Designing a minibinder against a Kushneria FeoC-like regulator

A methionine near the C-terminus stands out on this surface of the FeoC-like transcriptional regulator from Kushneria. Its long, flexible side chain belongs to a mostly helical site where leucines and valines lie among polar and charged residues.

Target sequence: MQSLDSLELAILTRLLNTGRHQRVYVKAIEFGVPDVEFTRAIRYLYKRGLIDAIWQEKATCRPLCRLFRRPCFDCCCGRITEHGLNVVMAG

Starting minibinder, 68 residues: SLRRRQLRRLRRAGMSEADAEREVSEAMRAMAEGKPAEFVLRLRAAKGSRRAIRALRAMTIELIDELN

In silico complex, binder last:
Amino acid sequence: MQSLDSLELAILTRLLNTGRHQRVYVKAIEFGVPDVEFTRAIRYLYKRGLIDAIWQEKATCRPLCRLFRRPCFDCCCGRITEHGLNVVMAG
Amino acid sequence: SLRRRQLRRLRRAGMSEADAEREVSEAMRAMAEGKPAEFVLRLRAAKGSRRAIRALRAMTIELIDELN
């Protein structure tokens, strides 16, 4: 079973409170986290189908990871999916 | 009506009338205030029969879809 970490849950609840089936603009700074952590969380939620989101990747995020550079972003427009809502309620 | 449908759903799941009225009212108030996450997070900690919890989740999904 894949549980949500605190950032992932915070993002989902933020989207839930402001979404009316339309994407909501959210920024990494709202959650007090670096762009890298925000990017990781958003990509994870998107890959699991818990959010429907779009973002613009920026080349300026460059970790020292030798495997490759993955672009970061500091904001996205997203909304929680029904699957995401069920995951949040299930705890 | 939407409220009556949810009351019927919760009662069929075995909730008392008082508990069903309270849950529907709290959920609808959360939706009206634009704070559905507060109600949803409370459901994560909810205790009760599996049927009642499932009914509360189905109610919540429908209310979010209809009111948000």

The binder faces the site with its third and fourth helices. Each variant is made from the best design so far, called the baseline, and compared with it. All structures and outcomes here are computed, and none has been confirmed by experiment.

1. What does arginine in place of Ile61, in the binder's fourth helix, do? Prediction: the variant ranks about the same. Isoleucine rests against the target's Glu82, Leu85 and Met89, whereas arginine hydrogen-bonds to its Asn86, and binder Val40 loses touch with target Leu85. The new bond may offset the lost packing. Isoleucine stays.

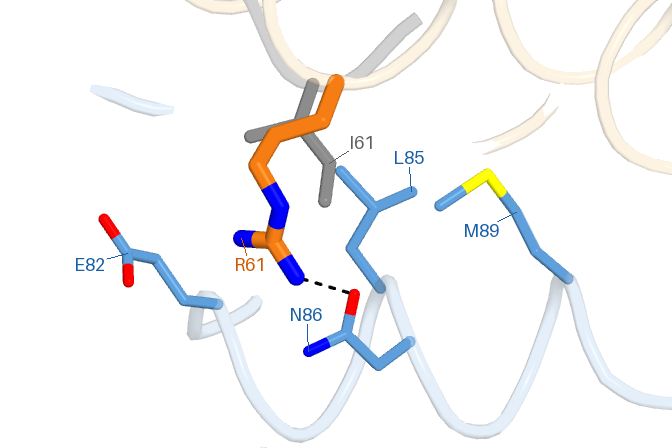
Arginine (orange) in place of Ile61 (gray), with target Glu82, Leu85, Asn86 and Met89 in blue. In every panel, a dashed line is a polar contact in that particular model; the text goes by what most predictions agree on, which may be fewer bonds.

2. How does alanine in place of Leu41, in the third helix, fare? Prediction: the modelled interface deteriorates. Leucine reaches the target's Leu9 and Thr13, while alanine makes no lasting contact. Binder Ala37, Val40 and Leu43 also lose some packing, which suggests that the larger side chain helps seat the whole helix.

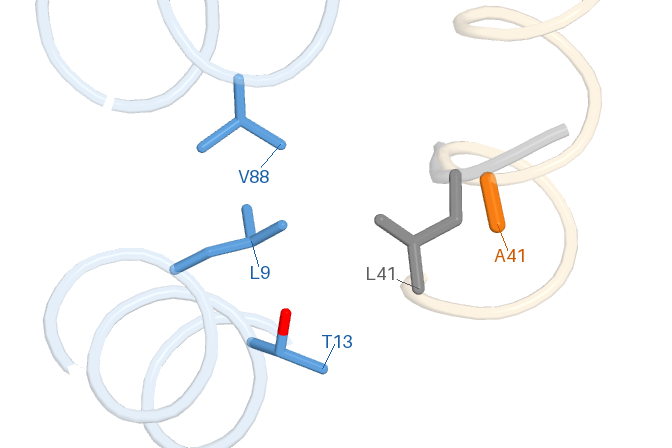
Alanine in place of Leu41, with target Leu9, Thr13 and Val88.

3. What follows from isoleucine in place of Arg57, in the fourth helix? Prediction: computed binding is weaker. Arginine lies against target Met89 and Ala90. Isoleucine keeps only Met89, and binder Arg44 loses its own contact with that methionine. Arginine's long chain may offer a reach that the shorter, branched residue lacks.

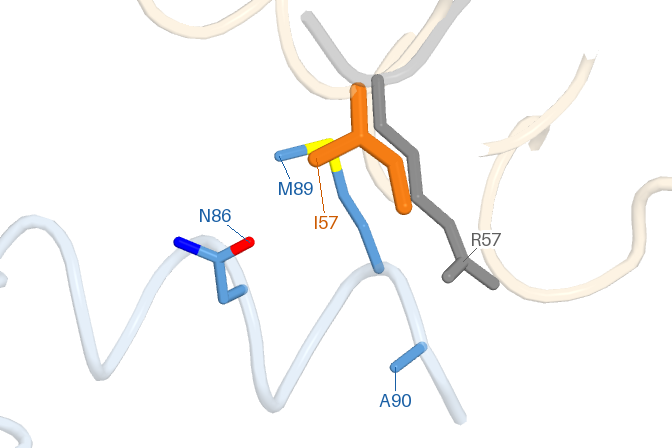
Isoleucine in place of Arg57, with target Asn86, Met89 and Ala90.

4. What about valine in place of Pro36, early in the third helix? Prediction: this mutation is computed to be unfavorable. Proline touches target Leu16 and Asn17; valine keeps the first contact and makes a backbone hydrogen bond to Asn17. Binder Arg57 gains a bond to the backbone of target Met89, but binder Val40, Leu43 and Arg44 all lose contact with that residue. The lost packing may outweigh the added bonds.

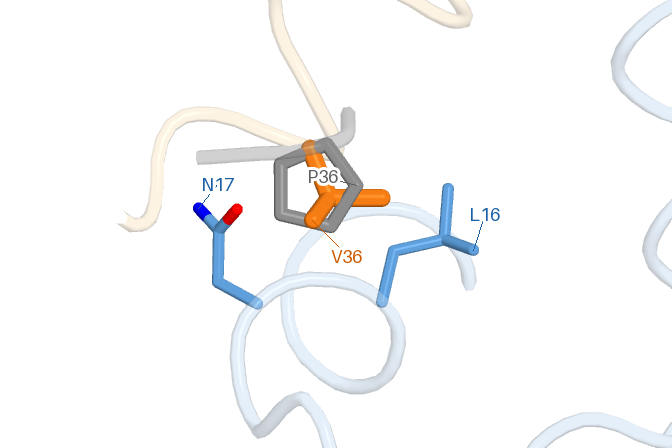
Valine in place of Pro36, with target Leu16 and Asn17.

5. One position along, what does phenylalanine in place of Ala37 do? Prediction: the variant ranks far worse. Alanine sits against target Thr13 and Leu16, with its backbone hydrogen-bonded to Asn17. With phenylalanine, the binder cannot be placed reliably. Such a close approach probably leaves no room for an aromatic ring.

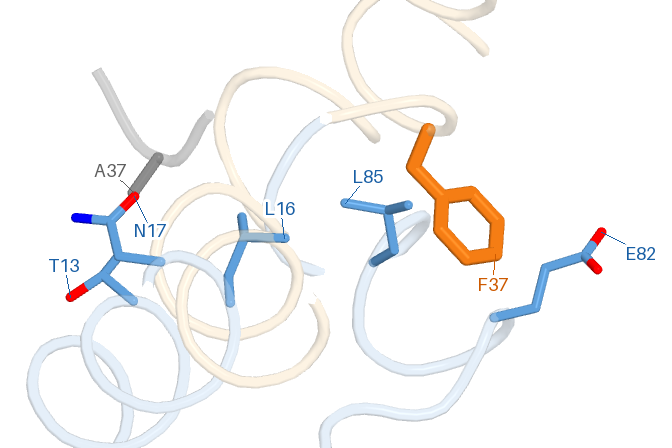
Phenylalanine in place of Ala37, overlaid on the baseline pose, with target Thr13, Leu16 and Asn17.

6. How does the design respond to alanine in place of Val40, in the third helix? Prediction: the modelled interaction gets stronger. Valine touches target Leu16, Leu85, Val88 and Met89, and alanine only Met89, but the neighbors gain. Binder Glu38 hydrogen-bonds to target Asn17, binder Leu41 reaches target Val88, and binder Arg44 bonds to the backbone of target Val87 while giving up packing against Leu9. A smaller residue may let the helix settle more comfortably. This variant becomes the baseline.

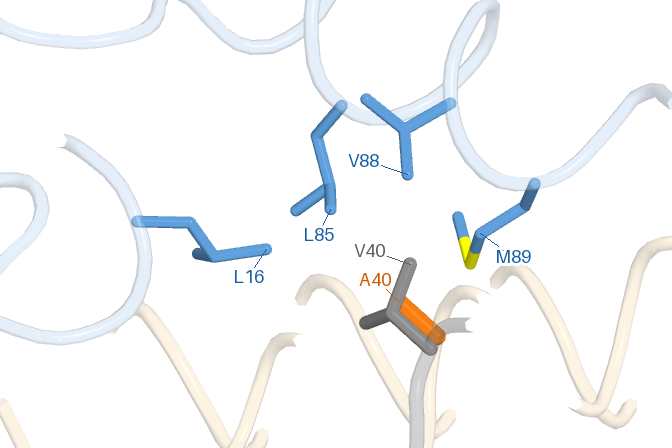
Alanine in place of Val40, with target Leu16, Leu85, Val88 and Met89.

7. What happens with methionine in place of Ile61? Prediction: the modelled interface deteriorates sharply. Isoleucine packs against target Glu82, Leu85 and Met89, whereas the variant has no dependable docked arrangement. Both residues are hydrophobic, so isoleucine's compact, branched shape may be what suits this baseline.

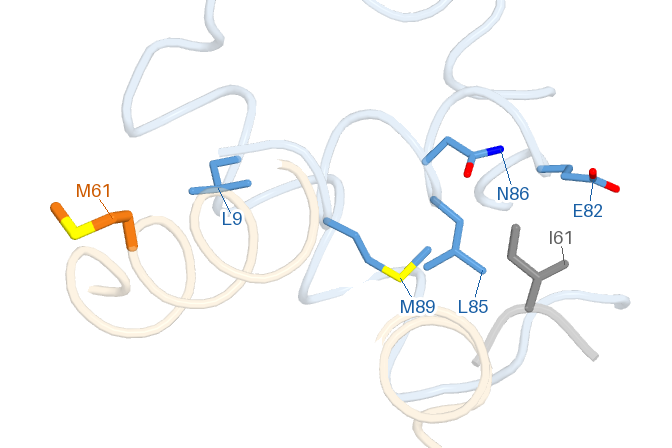
Methionine in place of Ile61, overlaid on the baseline pose, with target Glu82, Leu85 and Met89.

8. What is the effect of histidine in place of Asp65, late in the fourth helix? Prediction: binding is expected to be much weaker. In the current baseline, aspartate forms a salt bridge with target Arg20 and a backbone hydrogen bond to His21, although it lies near the like charge of target Glu82. The variant's position on the target is uncertain. Losing the salt bridge plausibly costs more than relieving the repulsion gains.

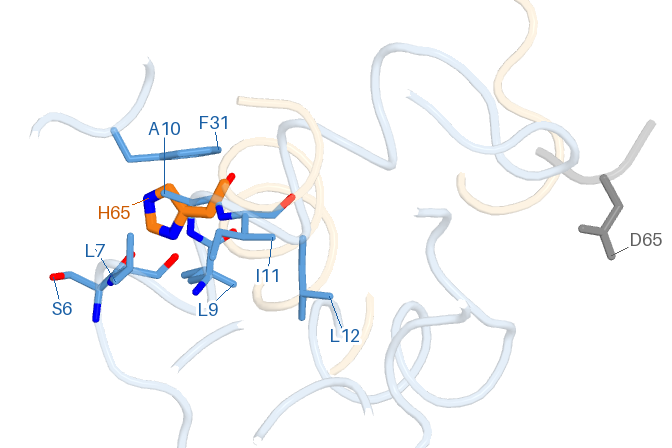
Histidine in place of Asp65, overlaid on the baseline pose, with target residues including Leu7, Leu9, Leu12 and Phe31.

9. How does phenylalanine in place of Pro36 compare? Prediction: the ranking is essentially unchanged. The ring keeps proline's contact with target Leu16 and exchanges Asn17 for Thr18 and Gly19. Meanwhile, binder Ala37 and Glu38 lose their hydrogen bonds to target Asn17, and binder Ala40 leaves target Met89. Gains and losses appear to cancel, and proline stays.

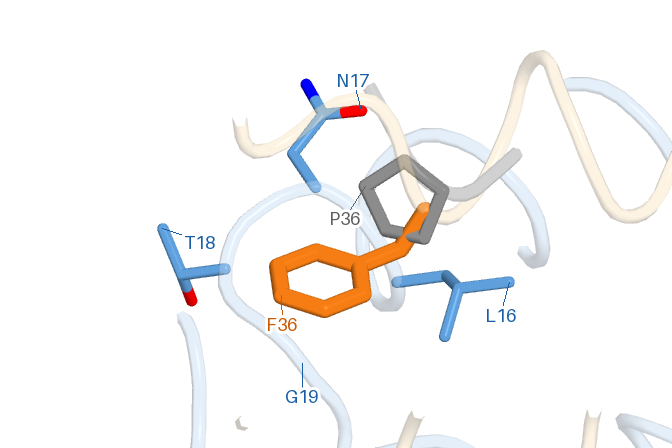
Phenylalanine in place of Pro36, with target Leu16, Asn17, Thr18 and Gly19.

10. What comes of valine in place of Ile64, in the fourth helix? Prediction: the variant ranks better. Valine, one carbon smaller, touches the same target residues: Leu16, Arg20 and Leu85. Binder Glu38 loses its hydrogen bond to target Asn17, so the contacts do not explain the gain. Val64 joins Ala40 in the baseline.

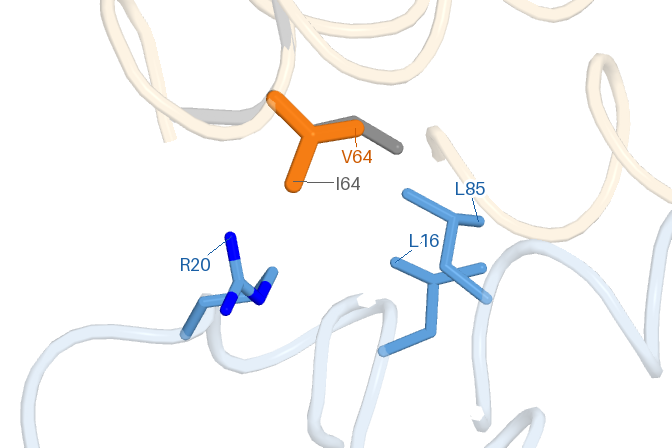
Valine in place of Ile64, with target Leu16, Arg20 and Leu85.

11. On this baseline, what does arginine in place of Ile61 do? Prediction: it is computed to be highly unfavorable. Isoleucine still meets target Glu82, Leu85 and Met89, but with arginine no trustworthy complex emerges. The same mutation is neutral in the starting design. With smaller residues at binder positions 40 and 64, the interface may depend more on Ile61.

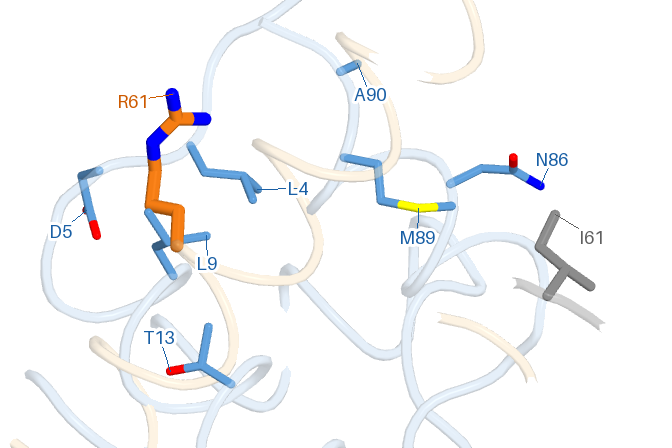
Arginine in place of Ile61, overlaid on the baseline pose, with target residues including Asn86, Met89 and Ala90.

12. What about methionine in place of Arg44, in the third helix? Prediction: the modelled interaction gets far weaker. Here arginine touches target Leu9, Met89 and Gly91 and hydrogen-bonds to the backbone of Val87 and Val88, while its own backbone bonds to that of Met89. The variant cannot be docked with confidence. Methionine's side chain cannot donate hydrogen bonds, which likely matters at the end of a target helix, where carbonyl groups lie exposed.

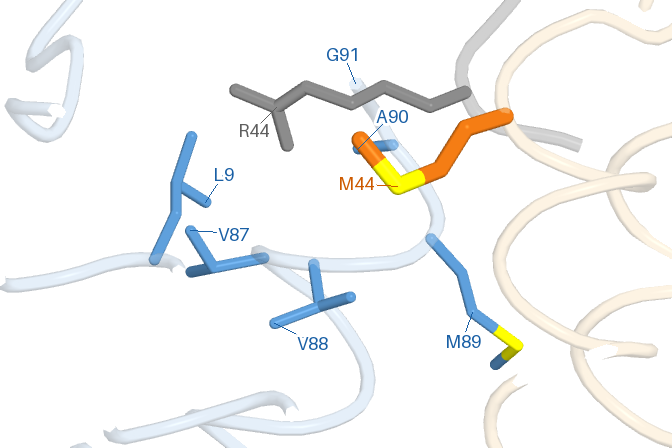
Methionine in place of Arg44, with target Leu9 and Val87 through Gly91.

13. Next door, how does tryptophan in place of Leu43 fare? Prediction: it ranks far below the baseline. Leucine leans on target Met89, while the tryptophan variant finds no well-defined position. Its double ring may be too bulky to fit beside the methionine.

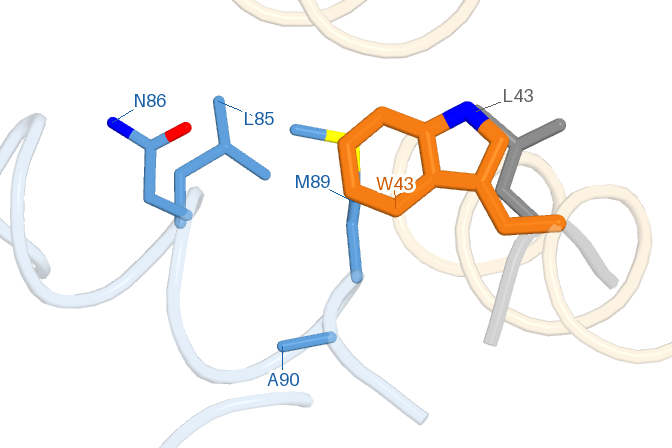
Tryptophan in place of Leu43, overlaid on the baseline pose, with target Leu85, Asn86, Met89 and Ala90.

14. What follows from methionine in place of Ala37? Prediction: computed binding is much weaker. Alanine's fit against target Thr13 and Leu16, and its backbone bond to Asn17, give way to an uncertain placement. A flexible chain fares as poorly as the earlier ring, so size is the likely obstacle.

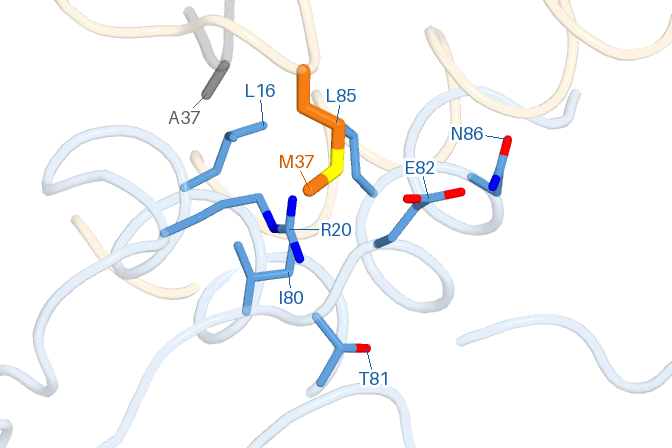
Methionine in place of Ala37, overlaid on the baseline pose, with target residues including Leu16, Arg20 and Leu85.

15. What happens with asparagine in place of Gln6, in the first helix, together with glutamine in place of Asn68, at the binder's C-terminus? Prediction: the modelled interface improves. Position 6 has no persistent target contact before or after, and either residue at 68 only grazes target Gly19, Arg20 and His21. The contacts offer no explanation, and neither mutation can be credited alone. Both enter the baseline.

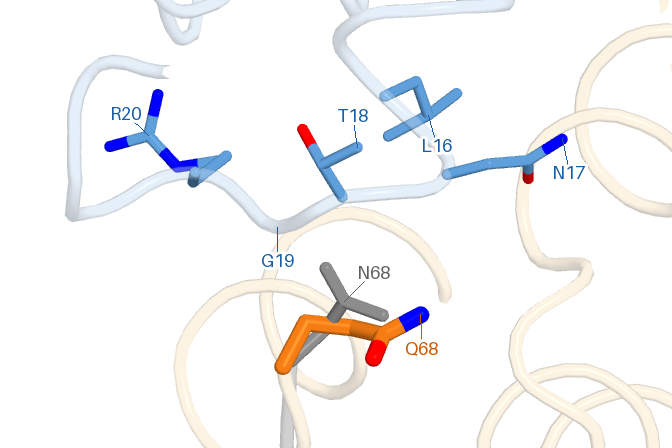
Glutamine in place of Asn68, with target Leu16 through Arg20.

16. How does arginine in place of Ile61 combine with asparagine in place of Gln68? Prediction: the pair ranks far worse. In the baseline, isoleucine packs against target Glu82, Leu85 and Met89, and glutamine brushes the target loop around Arg20. The variant has no reliable placement. Variant 11 makes arginine the likelier cause, though this comparison does not separate the mutations. Neither is kept.

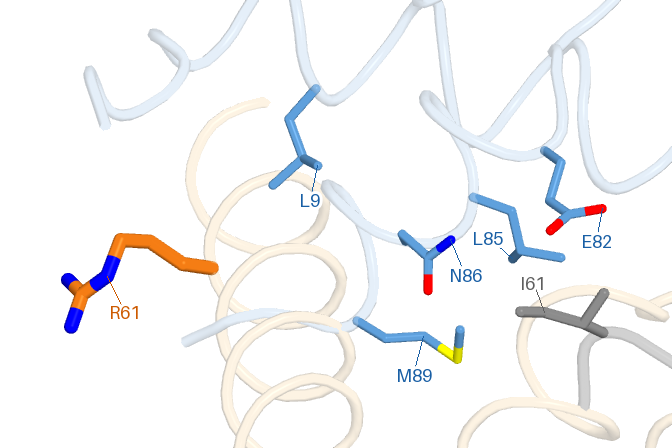
Arginine in place of Ile61, overlaid on the baseline pose, with target Glu82, Leu85, Asn86 and Met89.

The best design overall is variant 15, carrying Asn6, Ala40, Val64 and Gln68. It ranks far better than the start, and its interface is modelled with confidence.

Final sequence: SLRRRNLRRLRRAGMSEADAEREVSEAMRAMAEGKPAEFALRLRAAKGSRRAIRALRAMTIELVDELQ

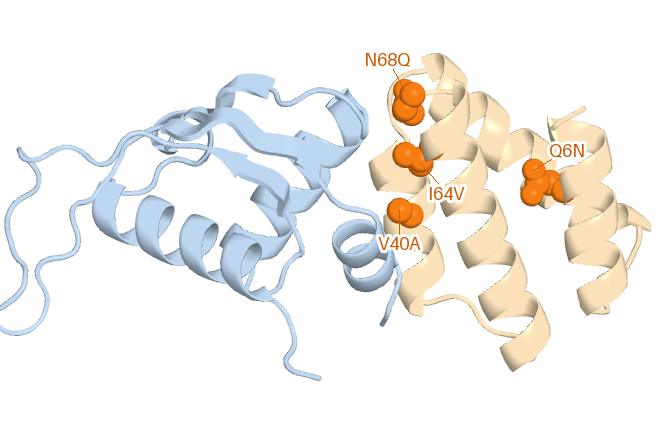
The final complex, with the target pale blue, the binder pale orange and side chains that differ from the start as orange spheres.

The predictions favor a binder that surrounds target Met89 and covers the nearby leucines with closely fitted side chains. Binder Leu43, Arg44, Arg57, Thr60 and Ile61 gather around the methionine. Binder Leu41 covers target Leu9, Thr13 and Val88, while binder Pro36, Ala37 and Val64 meet target Leu16.

On the binder, they favor alanine at 37 and 40, leucine at 41 and 43, and compact branched residues at 61 (isoleucine) and 64 (valine). Position 36 accepts proline or phenylalanine better than valine. The favored charged residues are Arg44 for bonding to the target's backbone, Arg57 apparently for its reach, and Asp65 for pairing with target Arg20. The predictions argue against adding bulk at 37 or 43, trimming Leu41, removing those charges, or replacing Ile61 once positions 40 and 64 are small.